# A minibinder for adenylyl-sulfate kinase, mutant by mutant

The target was adenylyl-sulfate kinase from the grass family, Poaceae.

Target sequence: MSSTVPKSSNIFWHDCPVGKTDRQKLLKQKGCVVWITGLSGSGKSTLACTLGRELHTRGKLAYVLDGDNLRHGLNKDLGFKAEDRAENIRRVGEVAKLFADAGLVCIASLISPYRRDRESCRALLSDSSFIEVFLNMSLELCEARDPKGLYKLARAGKIKGKVCMMLGV

Starting binder, 72 residues: MLEERIRAFEEVFEQFGMPGIRVRPGDDYAEARERFERRLRESGLSEIEQIVLRVIFDQLWLPVKQLAVERQ

Folding the sequences together gives this model.
């Protein structure tokens, strides 16, 4: 009662009649990935969420993949060792590729400063726009030097949206 | 380093073909934002790229100005 077939010989790529171009026409937008990385406390999650809101206001379908949020589900099996961080990045890249192929703007927010990891995600997305943003700046440092309290208000939710709204308060 | 962080902000825009997006200690935000918008509309960048750069400018301009002030 044994049927042994090599996995590689039985796994075929199946093409569906409705492709990426069709989905983008339906959505009236191009799928792409915005890949936001930076150090802890750099403001990358805030940037990702702000971008998501701005896109929504403009009628664009977007989805935020927050690396910390994914550790509550898709990546809950992953720790913080180097190989776990590499696997986290790989999974997020594969999910982002699927969202972009579906025609969405996928906003990925990750702690991943290593150039080679970012470059392998760019290779996965060769058929999609790939917009990389690296935040080499700590928002927490700016808050420590915030004599008018503008960043403290922003963290408390008193100032919404763009920086120009913060200055208008 | 303060200078590295200020350069990091400027370099984001340079990577998109928009050199000279600087934040000086004496800059007025509204004037800087208006100049940025004009440069952005002339950039030839995609709609999504322009939205990304607007969000970056709006979120990080004030922190970078504070760093530029402290550099003096």

Every structure and binding effect described here was computed, not measured.

## Helix 3 and its surroundings

The first mutant carried E47V, in the binder's helix 3, and its predicted affinity for the target decreased. In the baseline, at this point the starting design, E47 formed a salt bridge with the target's K60, a loop residue. Valine, short and uncharged, only grazed that lysine. The binder also shifted, and its I56 lost contact with the target's L47. The missing charge pair was the likeliest cause.

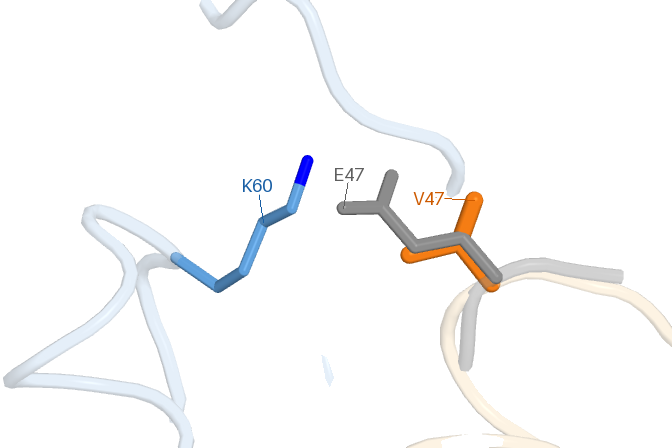
E47V beside the target's K60, with the old side chain in gray, the new one in orange and target residues in blue. Dashes in these pictures mark polar contacts in a single prediction; the text goes by what most predictions agree on, which may be fewer bonds.

The second mutant combined I48F and E49A, and its modelled hold on the target was far looser than the baseline's. The binder's I48 had nestled among the target's C32, K60, V105 and I131, while E49 lay against I131. The mutant could not be placed reliably, leaving no new contacts to inspect. A rigid aromatic ring may have been too big for the isoleucine's niche, though the shortening at position 49 could also have contributed.

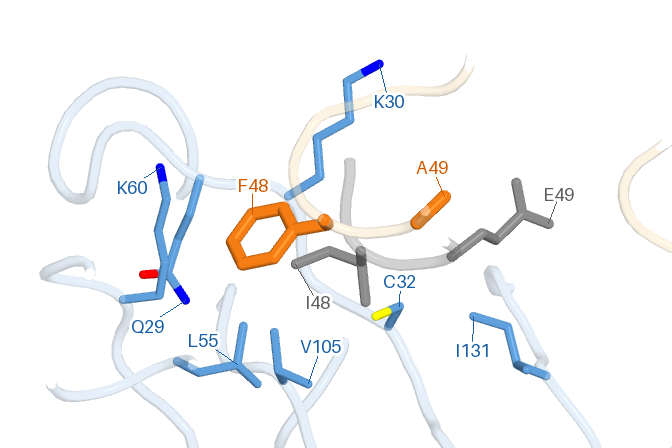
I48F and E49A, with target residues including C32, K60, V105 and I131.

Introduced together, A8R, V52Y and L62W were predicted to impair binding severely. The binder's A8, in helix 1, had just brushed the target's N136, and L62 had no consistent partner. V52 was more deeply involved, resting against the target's V34 and L51. Again, no trustworthy binding position emerged. Forcing a large, hydroxyl-tipped ring into a hydrophobic spot occupied by valine was a plausible culprit, but V52Y was never tested alone.

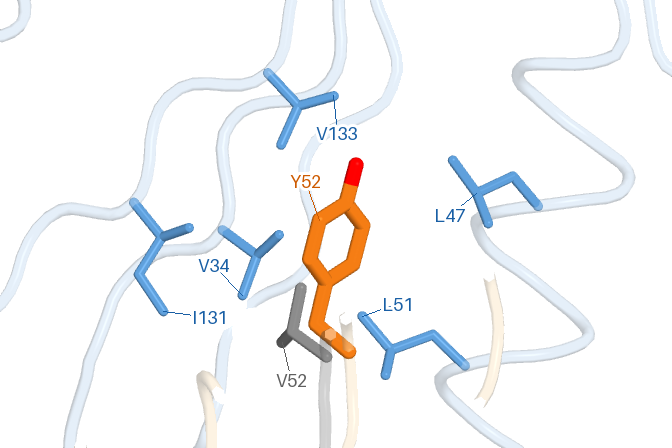
V52Y among the target's V34, L47, L51, I131 and V133.

The combination of F16I, E47L and D58N was a setback for predicted binding. In the binder's helix 1, F16 had leaned on the target's I131, whereas the smaller isoleucine only skimmed I131 and E132. Leucine at binder position 47 gave up the salt bridge to K60, and position 58 made no lasting contact before or after.

The binder moved, gaining contacts with the target's K30 and T50 but losing others with C32, L55 and L141. Both the lost ring and the lost charge could have mattered.

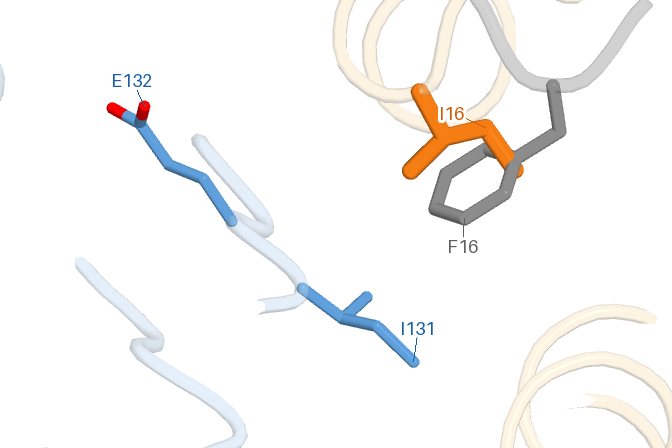
F16I next to the target's I131 and E132.

With E49L, R54Q and Q66E, predicted affinity was roughly maintained. Leucine at binder position 49 kept the contact with the target's I131, and position 66 stayed out of the interface. The binder's R54 had sat close to the target's R58, pairing two positive charges, and glutamine replaced that arrangement with a hydrogen bond. This looked favorable locally, but the binder also shifted and the set brought no net gain. The baseline stayed as it was.

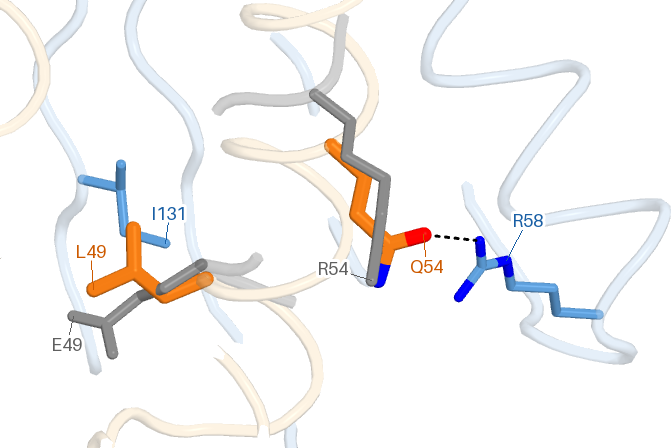
E49L and R54Q, with the target's I131 and R58.

Judged against the baseline, the mutant carrying V55W, Q59V and L67M had a looser predicted hold. Tryptophan at binder position 55 met the same target helix residues as valine had: L47, T50, L51 and E54. Position 59 swapped the target's L47 for M165, and the new M67 reached M166.

The binder settled differently, forming new contacts that included a hydrogen bond from E49 to the target's S129. However, its R5, E49 and I56 lost their packing against the target's L141, I131 and L47, respectively. Making room for tryptophan may have levered the binder away from those partners, though the other replacements could have played a part.

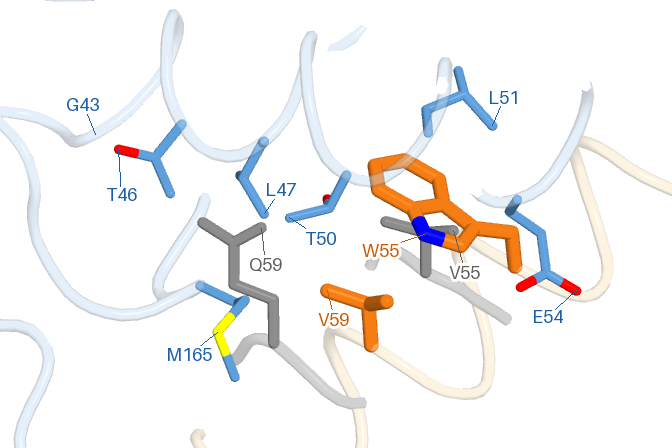
V55W and Q59V, with target residues including L47, T50, L51, E54 and M165.

## Helix 3 between the target's K60 and I131

On its own, E47L was predicted to impair binding. Like valine before it, leucine at this binder position made only glancing contact with the target's K60 and could not form a salt bridge. Elsewhere, the binder's R5 moved from the target's L141 to M137. Both hydrophobic replacements had now fallen short in isolation, suggesting that the glutamate's charge was what counted.

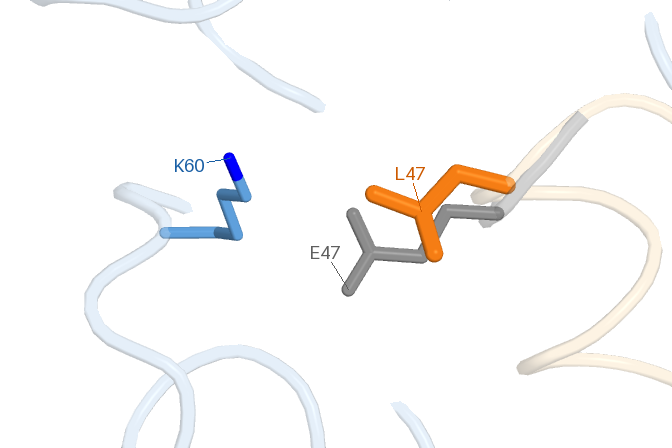
E47L beside the target's K60.

Taken together, F16H, E47L and E49D were unfavorable for modelled binding. The binder adopted a different orientation altogether. Its residue 16 left the target's I131 and only brushed R58, its new leucine traded the K60 salt bridge for contact with the target's L47, and D49 had no regular partner. Histidine is more polar than phenylalanine and aspartate is shorter than glutamate, so both may have covered I131 less well. E47L was already costly alone, however, so their share was unclear.

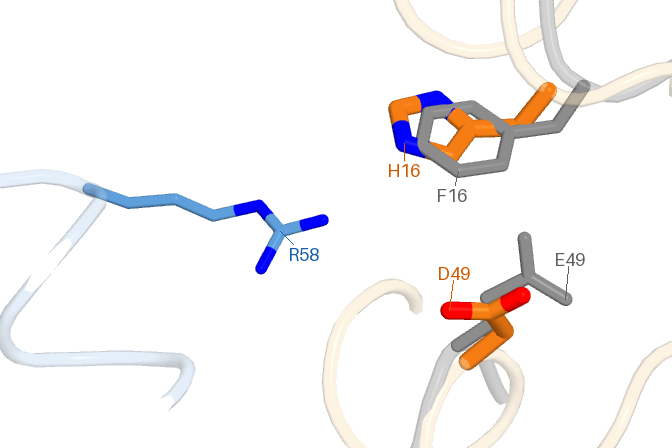
F16H and E49D with the target's R58, showing the old binder laid onto the new pose.

The next mutant paired E49R with I51K, and its predicted affinity decreased sharply. The binder's E49 had touched the target's I131, while I51 lay along E54, L55 and R58 on a target helix. No dependable complex was obtained. Lysine at position 51 would have put a positive charge near the target's R58 and K60, making repulsion a reasonable guess, but this pair could not separate the two effects.

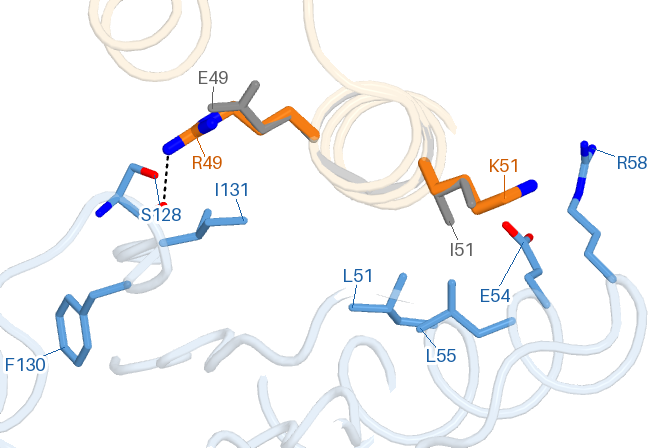
I51K and E49R, with target residues including E54, L55, R58, F130 and I131.

With I51D alone, the predicted hold was neither noticeably firmer nor looser than the baseline's. Aspartate gave up the isoleucine's contacts with the target's E54 and L55, stayed against R58 and formed a salt bridge with K60.

As the binder shifted, its V12 reached the target's V133 and its Q15 hydrogen-bonded to the backbone of E132, while its I48 left C32. New polar interactions seemed to offset the lost packing. The replacement was not kept, but it suggested that this positively charged part of the target could accommodate an acid.

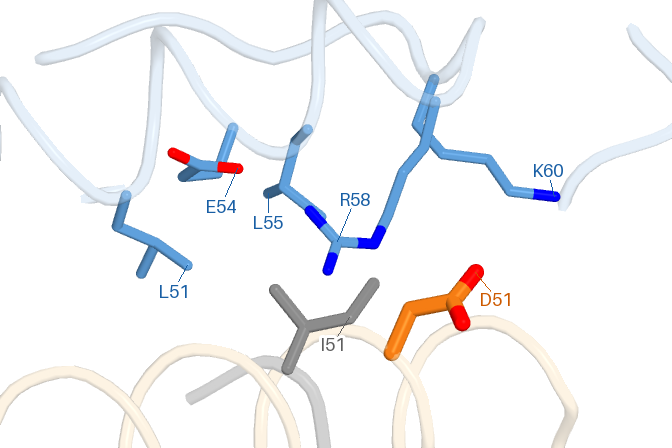
I51D among the target's L51, E54, L55, R58 and K60.

When introduced into the binder, E49M greatly impaired predicted binding. The glutamate had rested against the target's I131, and the methionine mutant had no credible docked arrangement. The contacts did not explain this. Methionine would normally suit an isoleucine neighbor, and leucine had been tolerated here in an earlier combination, so a simple dislike of hydrophobic side chains did not fit.

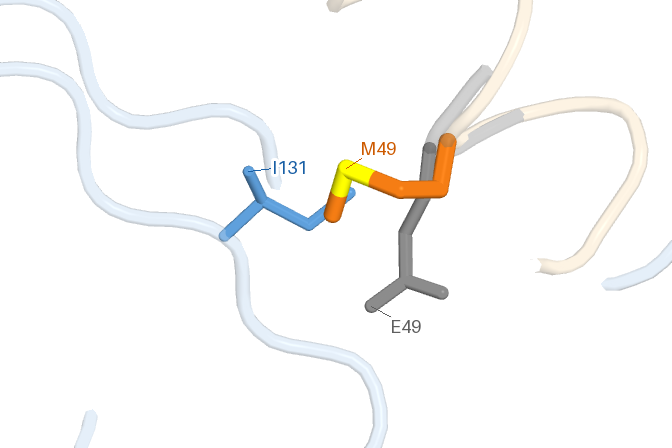
E49M next to the target's I131.

The pairing of E49R and R54L was an improvement for predicted binding. Arginine at binder position 49 kept the contact with the target's I131 and added a hydrogen bond to the backbone of F130. Its shape suited both jobs, with a hydrocarbon stalk for packing and a tip that donates hydrogen bonds. Leucine at binder position 54 only grazed the target's R58, removing the close pairing of like charges. In helix 1, the binder's R5 left the target's L141 and joined A8 and F9 against M137.

Neither replacement was tested alone, so the credit was shared. The result did point to I51K, more than E49R, as the trouble in their earlier pairing. This mutant became the baseline.

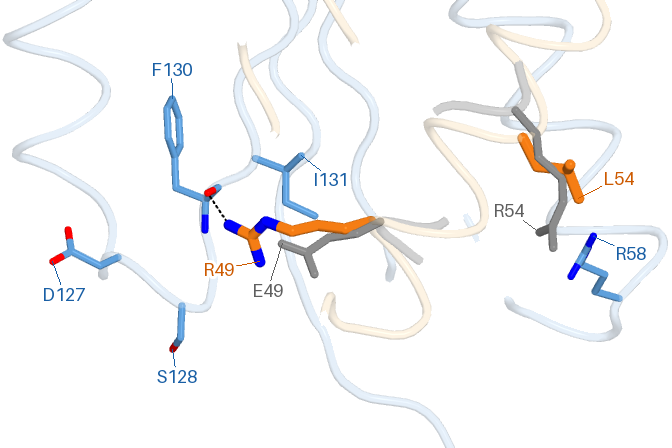
E49R and R54L, with target residues including R58, F130 and I131.

## Helix 1 along the target's V133 to R145

Adding E4Q to that baseline increased predicted affinity. The binder's E4 had lain against the target's L141, while glutamine only lightly touched S138 and L141. The new contacts appeared elsewhere: the binder's R5 regained L141, and its Q15 met F134. Removing a charge beside a hydrophobic residue may have let helix 1 settle better, since glutamine's own contacts did not account for the gain. E4Q was carried forward.

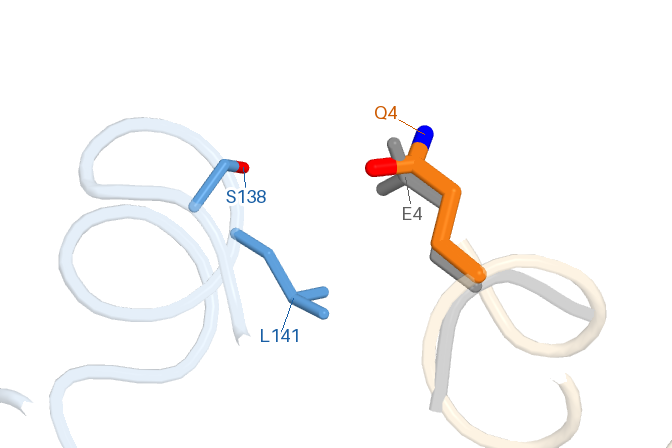
E4Q near the target's S138 and L141.

Compared with the updated baseline, the mutant with F9Y, V12I and I56V had a firmer modelled hold. Each binder position kept its target partners: L135 and M137 for residue 9, V133 for residue 12, and L47 for residue 56. These were conservative replacements, adding a hydroxyl to a ring, enlarging one branched side chain and trimming another. A finer fit against the same hydrophobic surface was plausible, but the contacts singled out no cause. All three joined the baseline.

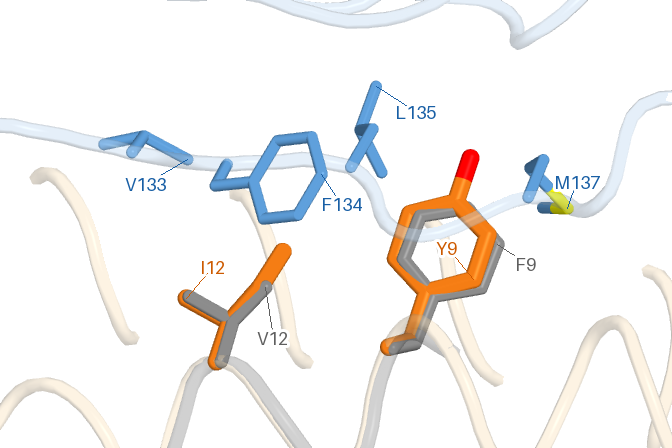
V12I and F9Y, with the target's V133, F134, L135 and M137.

Together, R5K and Q59E were predicted to weaken binding. The binder's R5 had stretched across the target's M137 and L141, despite lying near the like-charged R145, and lysine made only faint contact with that hydrophobic pair. Binder position 59, already marginal beside the target's T46, L47 and T50, kept just a light touch on T50.

The binder's R33 gained a salt bridge with the target's E54 but also approached R58. Meanwhile, its M1 lost the target's A144 and its V56 lost L47. Poorer packing on both helices may have outweighed the new charge pair.

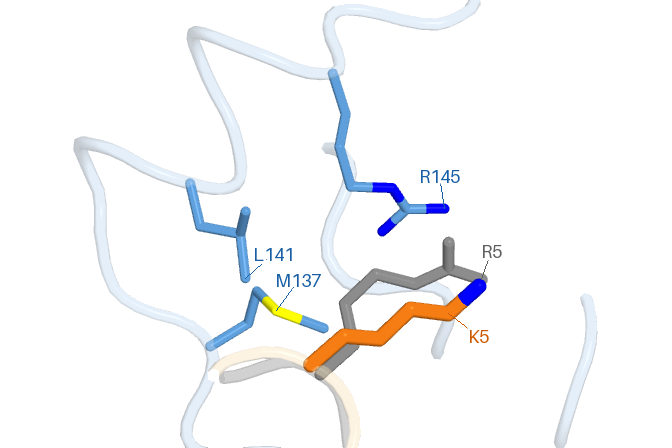
R5K beside the target's M137, L141 and R145.

Combining R5K with V55A and R71N also set back predicted binding. This time the binder's lysine did lie against the target's M137 and L141, as well as R145, where the charges still matched. Alanine at binder position 55 kept the target's T50 and L51 but no longer reached E54. Position 71 remained away from the interface.

The binder's Q59 gained a hydrogen bond to the target's G43 backbone, but R49 lost its bond to F130, I48 traded K60 for V105, and M1 again left A144. That last loss accompanied both lysine mutants, hinting that arginine helped seat the binder's N-terminus, although the smaller residue 55 could also have hurt.

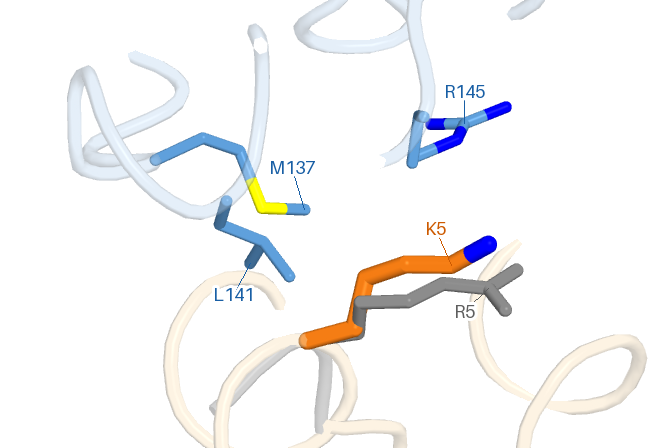
R5K from the mutant that also carried V55A and R71N, with the target's M137, L141 and R145.

With R5Q, E11R and Q15H, predicted affinity fell steeply. Glutamine at binder position 5 left the target's M137 and scarcely reached L141. The binder's E11 had hydrogen-bonded to N136, and its Q15 had both bonded to the backbone of F134 and rested against that residue. Neither replacement found a stable partner.

The binder shifted, and its M1, A8 and Y9 lost the target's A144, M137 and L135, respectively. Much of helix 1 appeared to have come loose, although the blame could not be assigned to any single replacement.

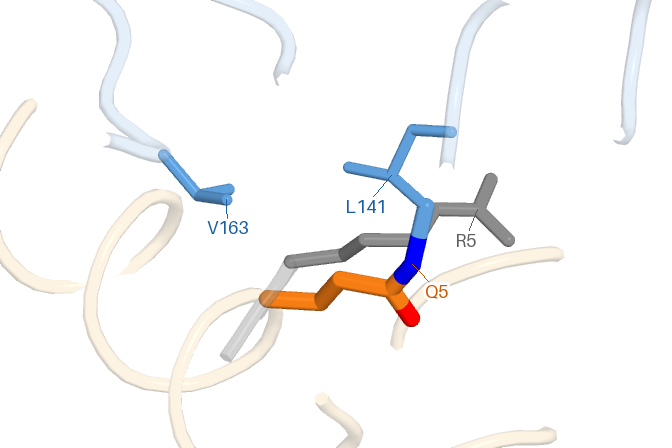
R5Q with the target's L141 and V163, showing the old binder laid onto the new pose.

## The whole interface

The best design was the F9Y, V12I and I56V mutant, which also carried E4Q, E49R and R54L. It was predicted to bind far better than the starting design, and its interface was modelled with confidence.

Final binder: MLEQRIRAYEEIFEQFGMPGIRVRPGDDYAEARERFERRLRESGLSEIRQIVLLVVFDQLWLPVKQLAVERQ

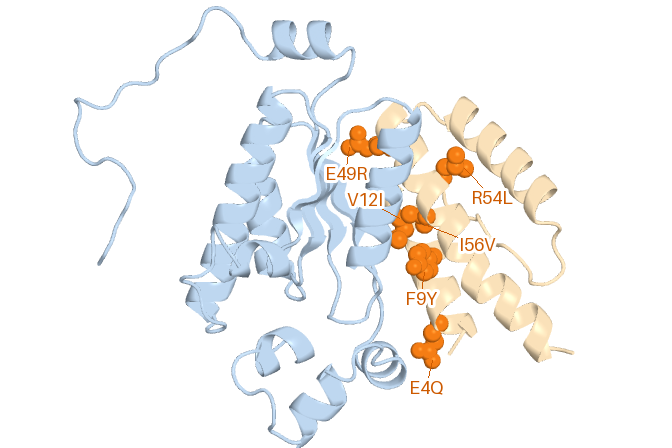
The final complex, with the target in pale blue, the binder in pale orange and side chains that differ from the start as orange spheres.

On binder helix 3, the predictions favored compact, branched hydrophobic side chains: I48 against the target's C32 and I131, V52 against V34 and L51, V55 against T50 and L51, and V56 against L47. Mutants with large rings at binder positions 48, 52 or 55 all fared worse, though each carried other changes.

Around that core, they favored an acid at binder position 47 to pair with the target's K60. Position 51 accepted isoleucine or aspartate, while positive charge there looked risky. Arginine at 49, reaching the target's F130 backbone, did well together with an uncharged leucine at 54 beside the target's R58. Methionine at 49 was a replacement to avoid.

On helix 1, the predictions favored neutral glutamine at position 4 and keeping R5 across the target's M137 and L141. The binder's Y9, I12 and F16 covered the target's L135, M137, V133 and I131, calling for aromatic or branched hydrophobic side chains. The binder's E11 and Q15 supplied hydrogen bonds to the target's N136 and the F134 backbone, and appeared worth preserving alongside that packing.